Edits to a minibinder against a spore coat protein U/FanG domain

A phenylalanine at the very end of the target chain marks this site, beside a stretch of strands rich in alanine and dotted with acidic residues. The target is a spore coat protein U/FanG domain-containing protein, and the binder was a helical miniprotein of 72 residues. All structures and binding effects here came from computation, and none was measured.

Target sequence: MDDQSTFGHNWNEMKPIFAFSAAITAITFCTPAEARQTEAVLHVSAVVEESCSVNANPLDFALNTTANASAHGQASIDLSCSGPTAFEIALDTGQNGARRMLDSASGQTLAYEIYSDAARKVRWGNASGVDTVAGAADAHGKATLTAYGATFANVERVAAGTYSDAVVVTVNF

Starting binder: SDPDKLIIVLEYVISRIKKMKGSKKLEKKAKRFLRFFQRQLRMVKNGEFTDKEIAKTFKILEYFYEKYLKNQ

Predicted complex (target, then binder):
């Protein structure tokens, strides 16, 4: 380090440099220096995306084919997420044209509906922000929701059979 | 009281979410939180919350604040 120091030969022109130079600019202090080194930065990063899994338990109705009454059922929908997160859950209309269970042997259907409240006043559907359900996973990433089902009162007497439907549960998070 | 404190924090966070700007993905996620917090606000104002539900809601508010609002 070296000899460029002397170009400021005129004393009248040497300004603040004298206040500092003899003591300050000596940052280059690993000189012999011929210990050569080169450096680069390896940036290390990861993207950890949030994830959720959903498990929907069956929604079963106990029907009496001789009773003319609405039957109720309920099912849990369990979420397990990577952490606390807000979500929206949509339930589609099923596989049999609107909310209807089908007996494949007879071709008969039995209408039902799914609600988000225990009083069965709020339909649970798939119109985002309208009839979908908002929720959040807790600090452990867990949430449990209840789907409340009802068949309609005054349903005509239904032939004996096995009535079923499949509703897709969609979780947006 | 804990319900009154929850109302205050919910109203604050809701107002902050409504002013959030960012990517389309961020805004969709913020909207899901907004719907949830608005639901929690209605329920706590109606006296429908247990202490457990209040505590859970505070934890989610804390998470949202730390992740999305603290450094704004």
């Amino acid at each position: 380090m070296d000899d460029q120091s002397t170009f400021g030969h005129n004393w009248n022109e040497m300004k603040p440099i004298f206040a500092f130079s003899a003591a300050i600019t000596a940052i280059t202090f690993c000189t012999p220096a011929e210990a050569r080194q080169t450096e680069a930065v390896l940036h290390v990063s990861a993207v950890v995306e949030e994830s959720c899994s959903v498990n929907a338990n069956p929604l079963d109705f106990a029907l009496n084919t001789t009773a003319n009454a609405s039957a109720h059922g309920q099912a849990s929908i369990d979420l397990s997420c990577s952490g606390p997160t807000a979500f929206e859950i949509a339930l589609d209309t099923g596989q049999n044209g609107a909310r209807r269970m089908l007996d494949s042997a007879s071709g008969q259907t039995l209408a039902y509906e799914i609600y988000s409240d225990a009083a069965r006043k709020v339909r649970w559907g798939n119109a985002s922000g309208v009839d979908t359900v908002a929720g959040a996973a807790d600090a452990h990433g867990k949430a449990t929701l209840t789907a409340y089902g009802a068949t309609f009162a005054n349903v005509e007497r239904v032939a004996a059979g096995t009535y079923s439907d499949a509703v897709v549960v969609t979780v947006n998070f | 009281s804990d319900p009154d404190k929850l109302i205050i924090v919910l109203e604050y966070v809701i107002s902050r979410i409504k002013k959030m700007k960012g990517s389309k993905k961020l805004e969709k996620k913020a909207k899901r939180f907004l719907r949830f917090f608005q639901r929690q606000l209605r329920m706590v104002k109606n006296g429908e919350f247990t202490d457990k539900e209040i505590a859970k809601t505070f934890k989610i508010l804390e998470y949202f604040y730390e992740k999305y609002l603290k450094n704004q």

At the start, binder helix 2 laid R32, F33, R35 and F36 across the target strands, while helix 3 contributed K56, I60 and Y63. Binder K29 and K67 both formed salt bridges with target E50. Each design was made from, and compared with, the best one so far, which I call the parent sequence.

The binder was first modified through F33I, and its predicted affinity fell sharply. F33, on helix 2, had rested against target T85 and A86, whereas the isoleucine design could not be placed on the target with confidence. A flat ring probably covers these small residues in a way that a shorter, branched side chain cannot. The edit was dropped.

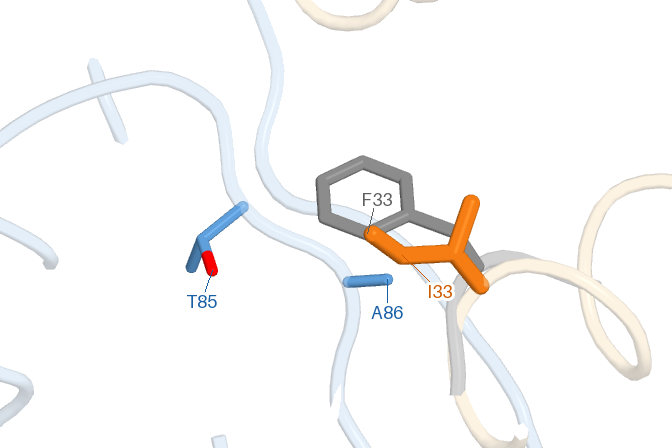
F33I laid onto the parent's pose, with the old side chain in gray, the new one in orange, and target T85 and A86 in blue. Each close-up shows one of several predicted models, with close polar atoms joined by dashes; the discussion ignores those that don't recur across predictions.

K59E, in binder helix 3, was expected to raise affinity. The lysine had no consistent partner, while the glutamate just grazed target A139, and binder K56 gained a hydrogen bond to the backbone of target A136. Reversing the charge may have helped this lysine-rich stretch of helix settle against the target, though the new contacts were modest. This design became the parent sequence.

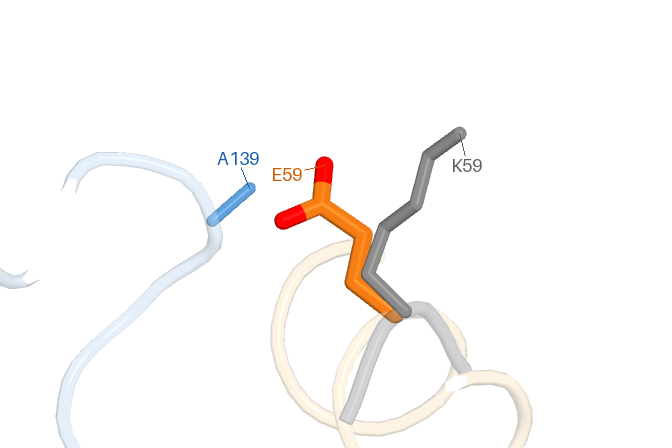
K59E beside target A139.

Carrying F33V, the binder formed a modelled interaction far weaker than that of the parent sequence. The ring that had covered target T85 and A86 was gone, and no reliable bound arrangement emerged. Valine branches next to the backbone like isoleucine and is shorter still, so it presumably shared the same lack of reach. F33 stayed.

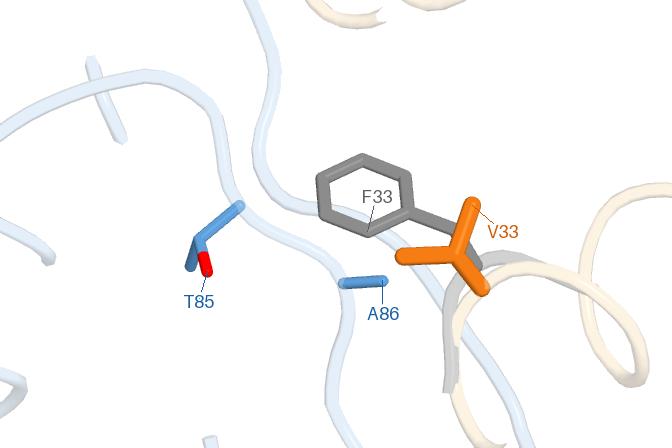
F33V laid onto the parent's pose, with target T85 and A86.

Under R32W, predicted binding was essentially unaffected. On helix 2, the arginine had lain against target A86, N172 and F173 and hydrogen bonded to the backbone of F173. Tryptophan gave up that bond but also reached target F87 and E88. Elsewhere, binder K29 gained a hydrogen bond to target T85, while binder K56 lost its contacts with target A136 and D138. Gains and losses seemed to cancel, and the edit was not kept.

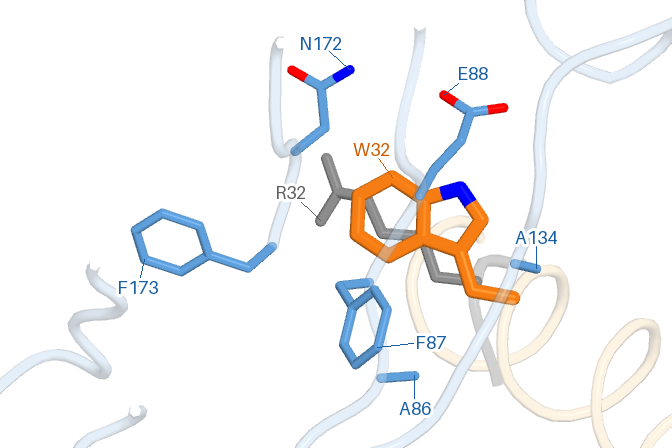
R32W among target A86, F87, E88, N172 and F173.

The next edit was F36S, and the binder's computed hold on the target became much looser. F36, a helical turn from F33, had covered target G135 and A136, and with serine the binder had no trustworthy placement. Glycine and alanine leave a strand's backbone exposed for a ring to lie on, and a small polar side chain probably left that surface bare. The parent sequence kept F36.

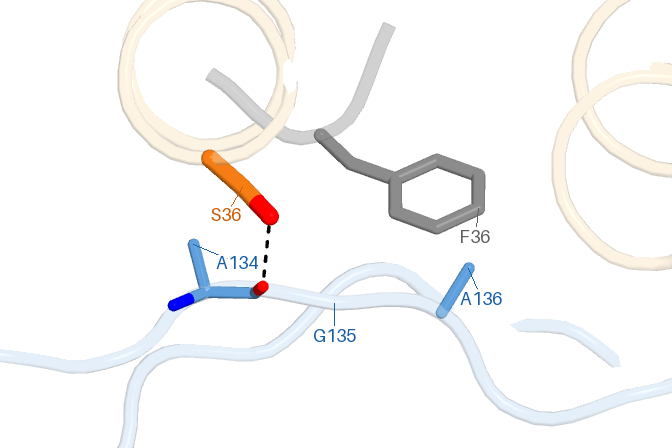
F36S with target A134, G135 and A136.

With the binder modified through R35W, its predicted affinity rose. This helix 2 arginine had made a salt bridge with target E88, hydrogen bonds to target T132, and contacts with target G129 and A134. Tryptophan simply leaned on E88 and G129, and binder K56 lost touch with target D138. The broad indole may have buried useful surface, but the contacts do not really explain the gain. R35W was carried forward.

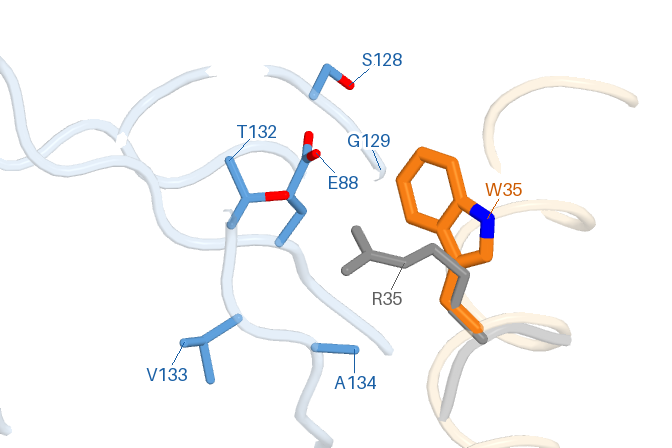
R35W near target E88, G129, T132 and A134.

R39K+K56L in the binder was expected to raise affinity greatly. On helix 2, R39 had only brushed target A134, whereas lysine hydrogen bonded to its backbone. On helix 3, leucine exchanged the old hydrogen bond to target A136 for packing against target D138, and binder R32 picked up contact with target E88. An amine suits an exposed backbone carbonyl and leucine offers nonpolar surface, so either edit could have helped. Both entered the parent sequence.

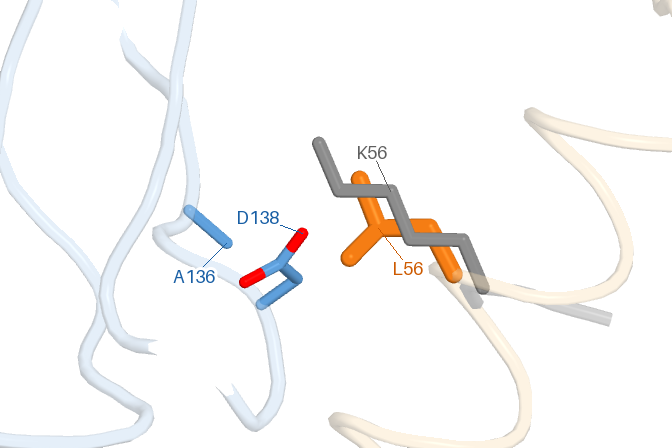
K56L with target A136 and D138.

Carrying E59I+K67Q, both on helix 3, the binder roughly matched the parent sequence in modelled affinity. Isoleucine still touched target A139 but could not make the glutamate's hydrogen bond to its backbone, and glutamine lost the salt bridge with target E50. In return, binder L56 reached target A136, binder I60 reached target P84, and binder Y63 hydrogen bonded to target E50, which may have offset the losses. Neither edit was retained.

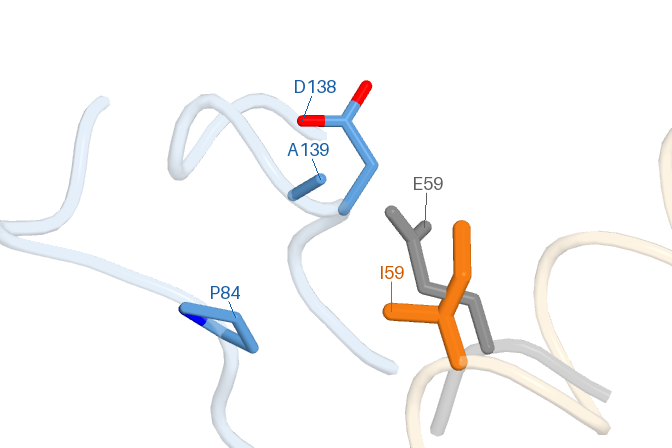
E59I with target P84, D138 and A139.

Under R32M+F36I, predicted binding was far worse. R32 had spanned target A86, F87, E88, N172 and F173, and F36 had lain over target G135 and A136, but the edited binder found no convincing position. Loss of the ring is a plausible cause given F36S, although the two edits were not separated here. Both were discarded.

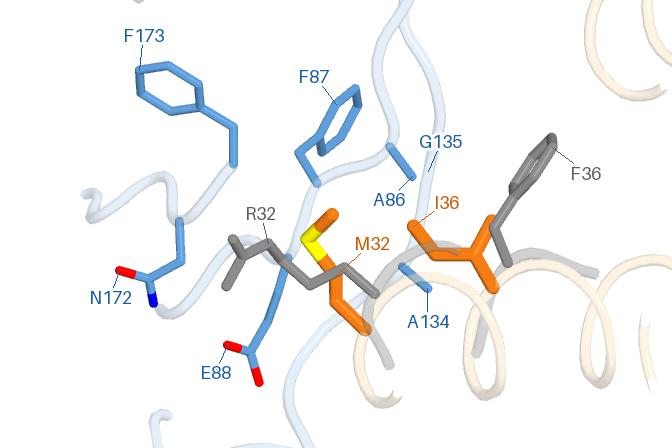
R32M+F36I laid onto the parent's pose, with target A86, F87, E88, G135 and F173.

The edits R32K+K67M left the computed hold neither tighter nor looser. Lysine kept the packing against target A86, F87 and N172 but let go of E88 and F173. Methionine had no lasting contact in place of the salt bridge to target E50, while binder K39 added packing on target A134. Neither that salt bridge nor the arginine's hydrogen bond appeared essential, and the parent sequence stood.

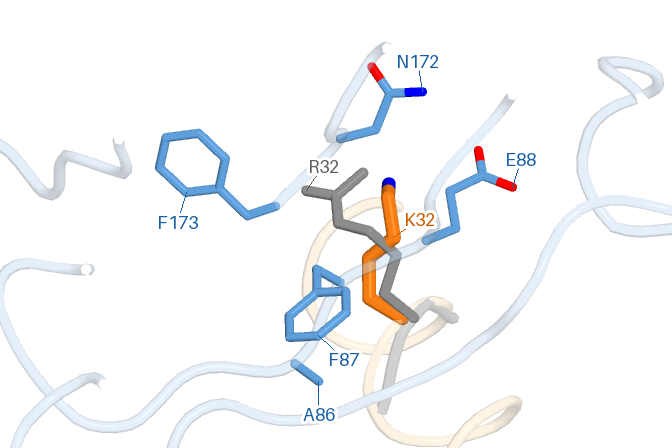
R32K among target A86, F87, E88, N172 and F173.

When the binder was modified through F33T+F36Y, its predicted affinity fell steeply. Threonine hardly reached target A86 and no longer met T85. Tyrosine still covered target G135 and A136 and added A86. Binder R32 came away from target A86, F87 and E88, although binder W35 and I60 gained contacts with target A134 and P84, respectively. The other edits at position 33 point toward threonine as the problem, but tyrosine was never tried alone. The pair was dropped.

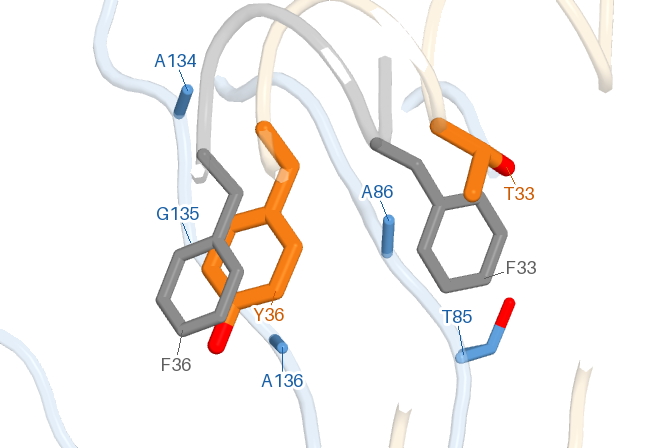
F33T+F36Y with target T85, A86, G135 and A136.

W35N in the binder was expected to leave affinity intact. The tryptophan's packing on target E88 and G129 gave way to a glancing contact with target A134, and binder R32 lost contact with target E88. That such a small residue did about as well argues against indole burial as the reason for the earlier gain, and suggests a tolerant position. The parent sequence kept W35.

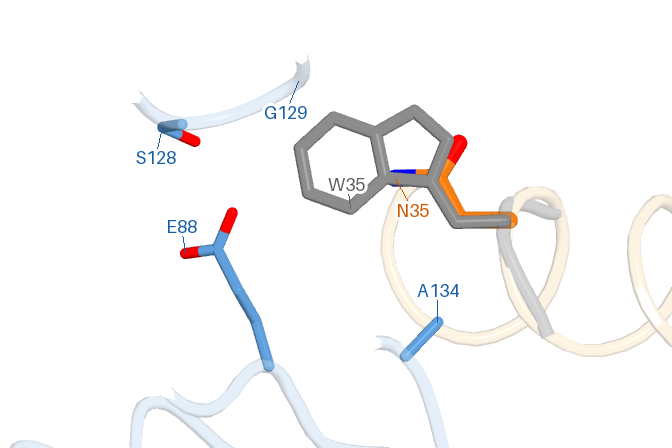
W35N near target E88, S128, G129 and A134.

Carrying Y63T, the binder formed a much weaker predicted interaction than the parent sequence did. The helix 3 tyrosine had sat against target P84, which threonine scarcely reached. The binder shifted, bringing its I60 onto P84 and pulling its R32 off target A86, F87 and E88. Aromatic rings stack well on proline, and this pairing probably helped hold the binder in register. Y63 was retained.

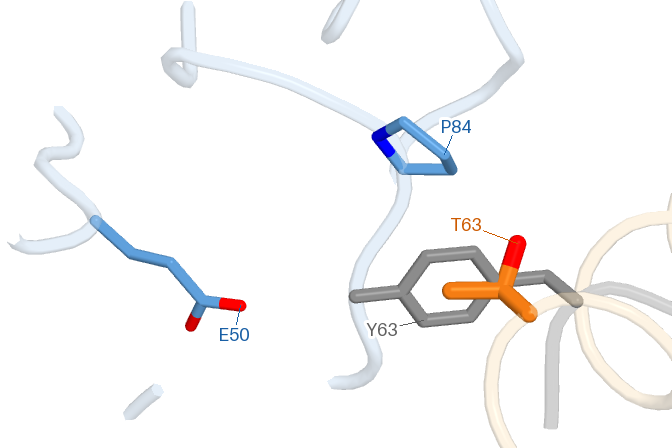
Y63T with target E50 and P84.

Under K39W, modelled binding was much worse. The lysine's hydrogen bond to the backbone of target A134 disappeared, tryptophan found no stable partner, and binder R32 lost contact with target E88. A slender, flexible donor can probably reach that backbone where a rigid indole cannot. The edit was rejected.

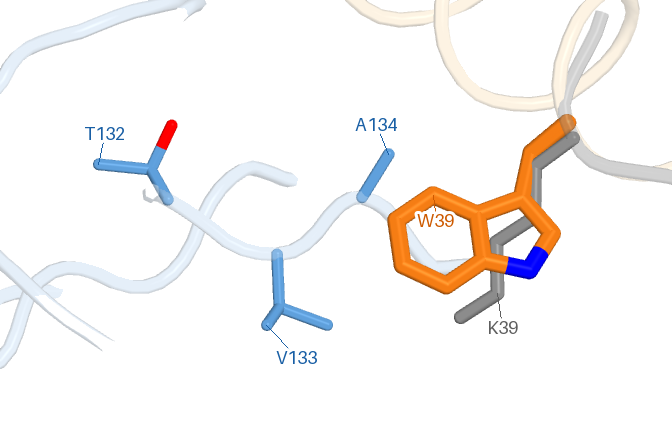
K39W beside target T132, V133 and A134.

The next design carried R32L+W35R, and its computed hold was tighter. Leucine packed against target A86, F87, E88 and F173, without the old contact with N172 or the hydrogen bond to F173. Arginine at binder position 35 restored the salt bridge with target E88, the hydrogen bonds to T132 and the packing on G129 and A134. Binder K29 also gained a hydrogen bond to target T85. Since R35 had been worse than tryptophan alongside R32, it may work better without a second arginine one turn away, but neither edit was isolated in this background. Both were carried forward.

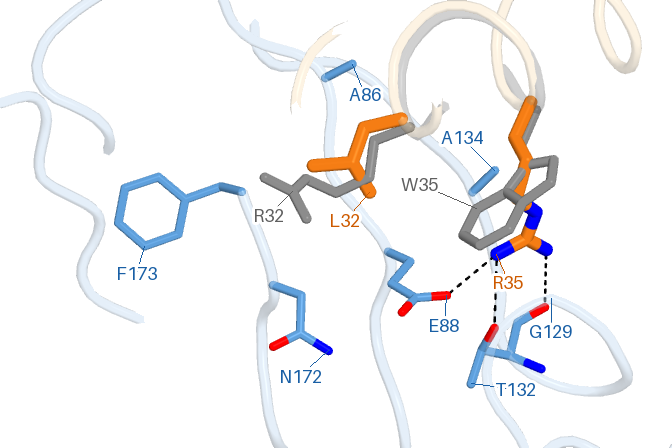
R32L+W35R with target A86, E88, G129, T132, A134 and F173.

The binder was then modified through Y63H, and its predicted affinity held steady. Histidine lay against target P84 as tyrosine had, and added a hydrogen bond to its backbone. Taken with Y63T, this suggests that a ring against the proline mattered more than which ring it was. The parent sequence kept tyrosine.

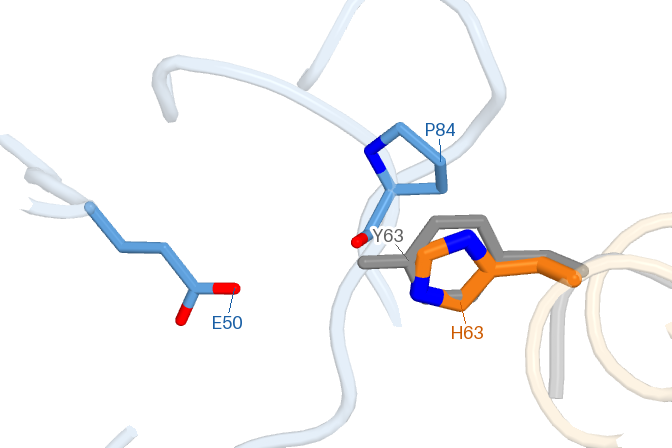
Y63H with target E50 and P84.

K25R, in binder helix 2, was expected to leave affinity about where it was. Lysine had only skimmed target E49, and arginine made no persistent contact. Exchanging one positive residue for another at the rim apparently changed little, and the edit was not adopted.

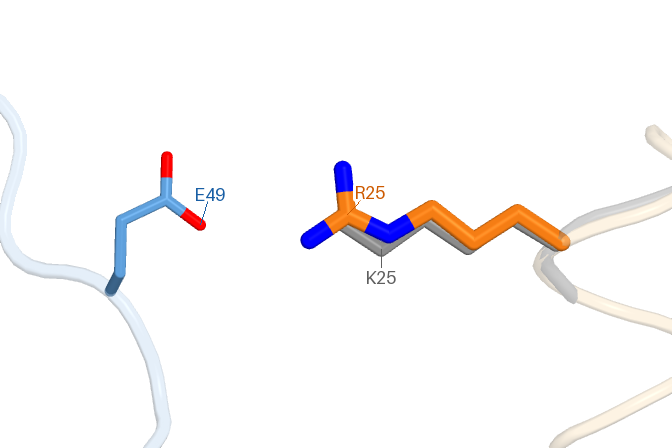
K25R near target E49.

The best design overall was the one produced by R32L+W35R. It differed from the start by R32L+R39K+K56L+K59E, with position 35 back at its original arginine. It was predicted to bind far better than the start, and its interface was modelled with confidence.

Final binder: SDPDKLIIVLEYVISRIKKMKGSKKLEKKAKLFLRFFQKQLRMVKNGEFTDKEIALTFEILEYFYEKYLKNQ

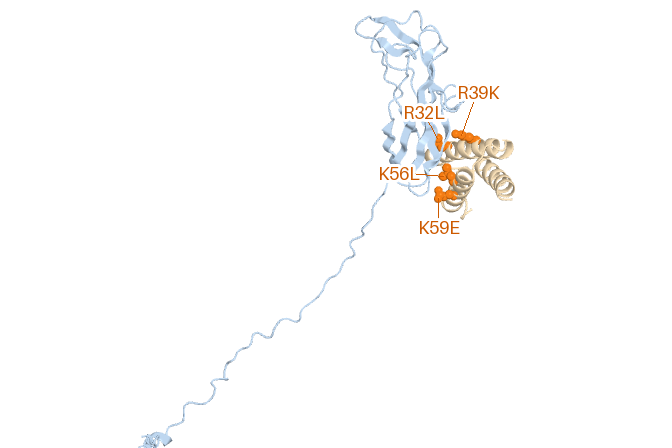
The final complex, with the target in pale blue, the binder in pale orange, and side chains that differ from the start as orange spheres.

For this target, the predictions favor aromatic rings laid over small residues: binder F33 on target T85 and A86, binder F36 on target G135 and A136, and tyrosine or histidine at binder position 63 on target P84. Around those rings, they favor side chains that can reach exposed backbone, with binder K39 at target A134 and binder E59 at target A139. Leucine at binder position 56, against target D138, was favored together with K39.

Binder positions 32 and 35 allowed more variety. The best combination was leucine on target A86, F87, E88 and F173, next to an arginine linking target E88 and T132. Binder K29 and K67 both paired with target E50, although designs lacking K67 held their predicted affinity. What the predictions advise against is replacing any of the three rings with a small or beta-branched residue, or putting a bulky tryptophan in place of the lysine at position 39.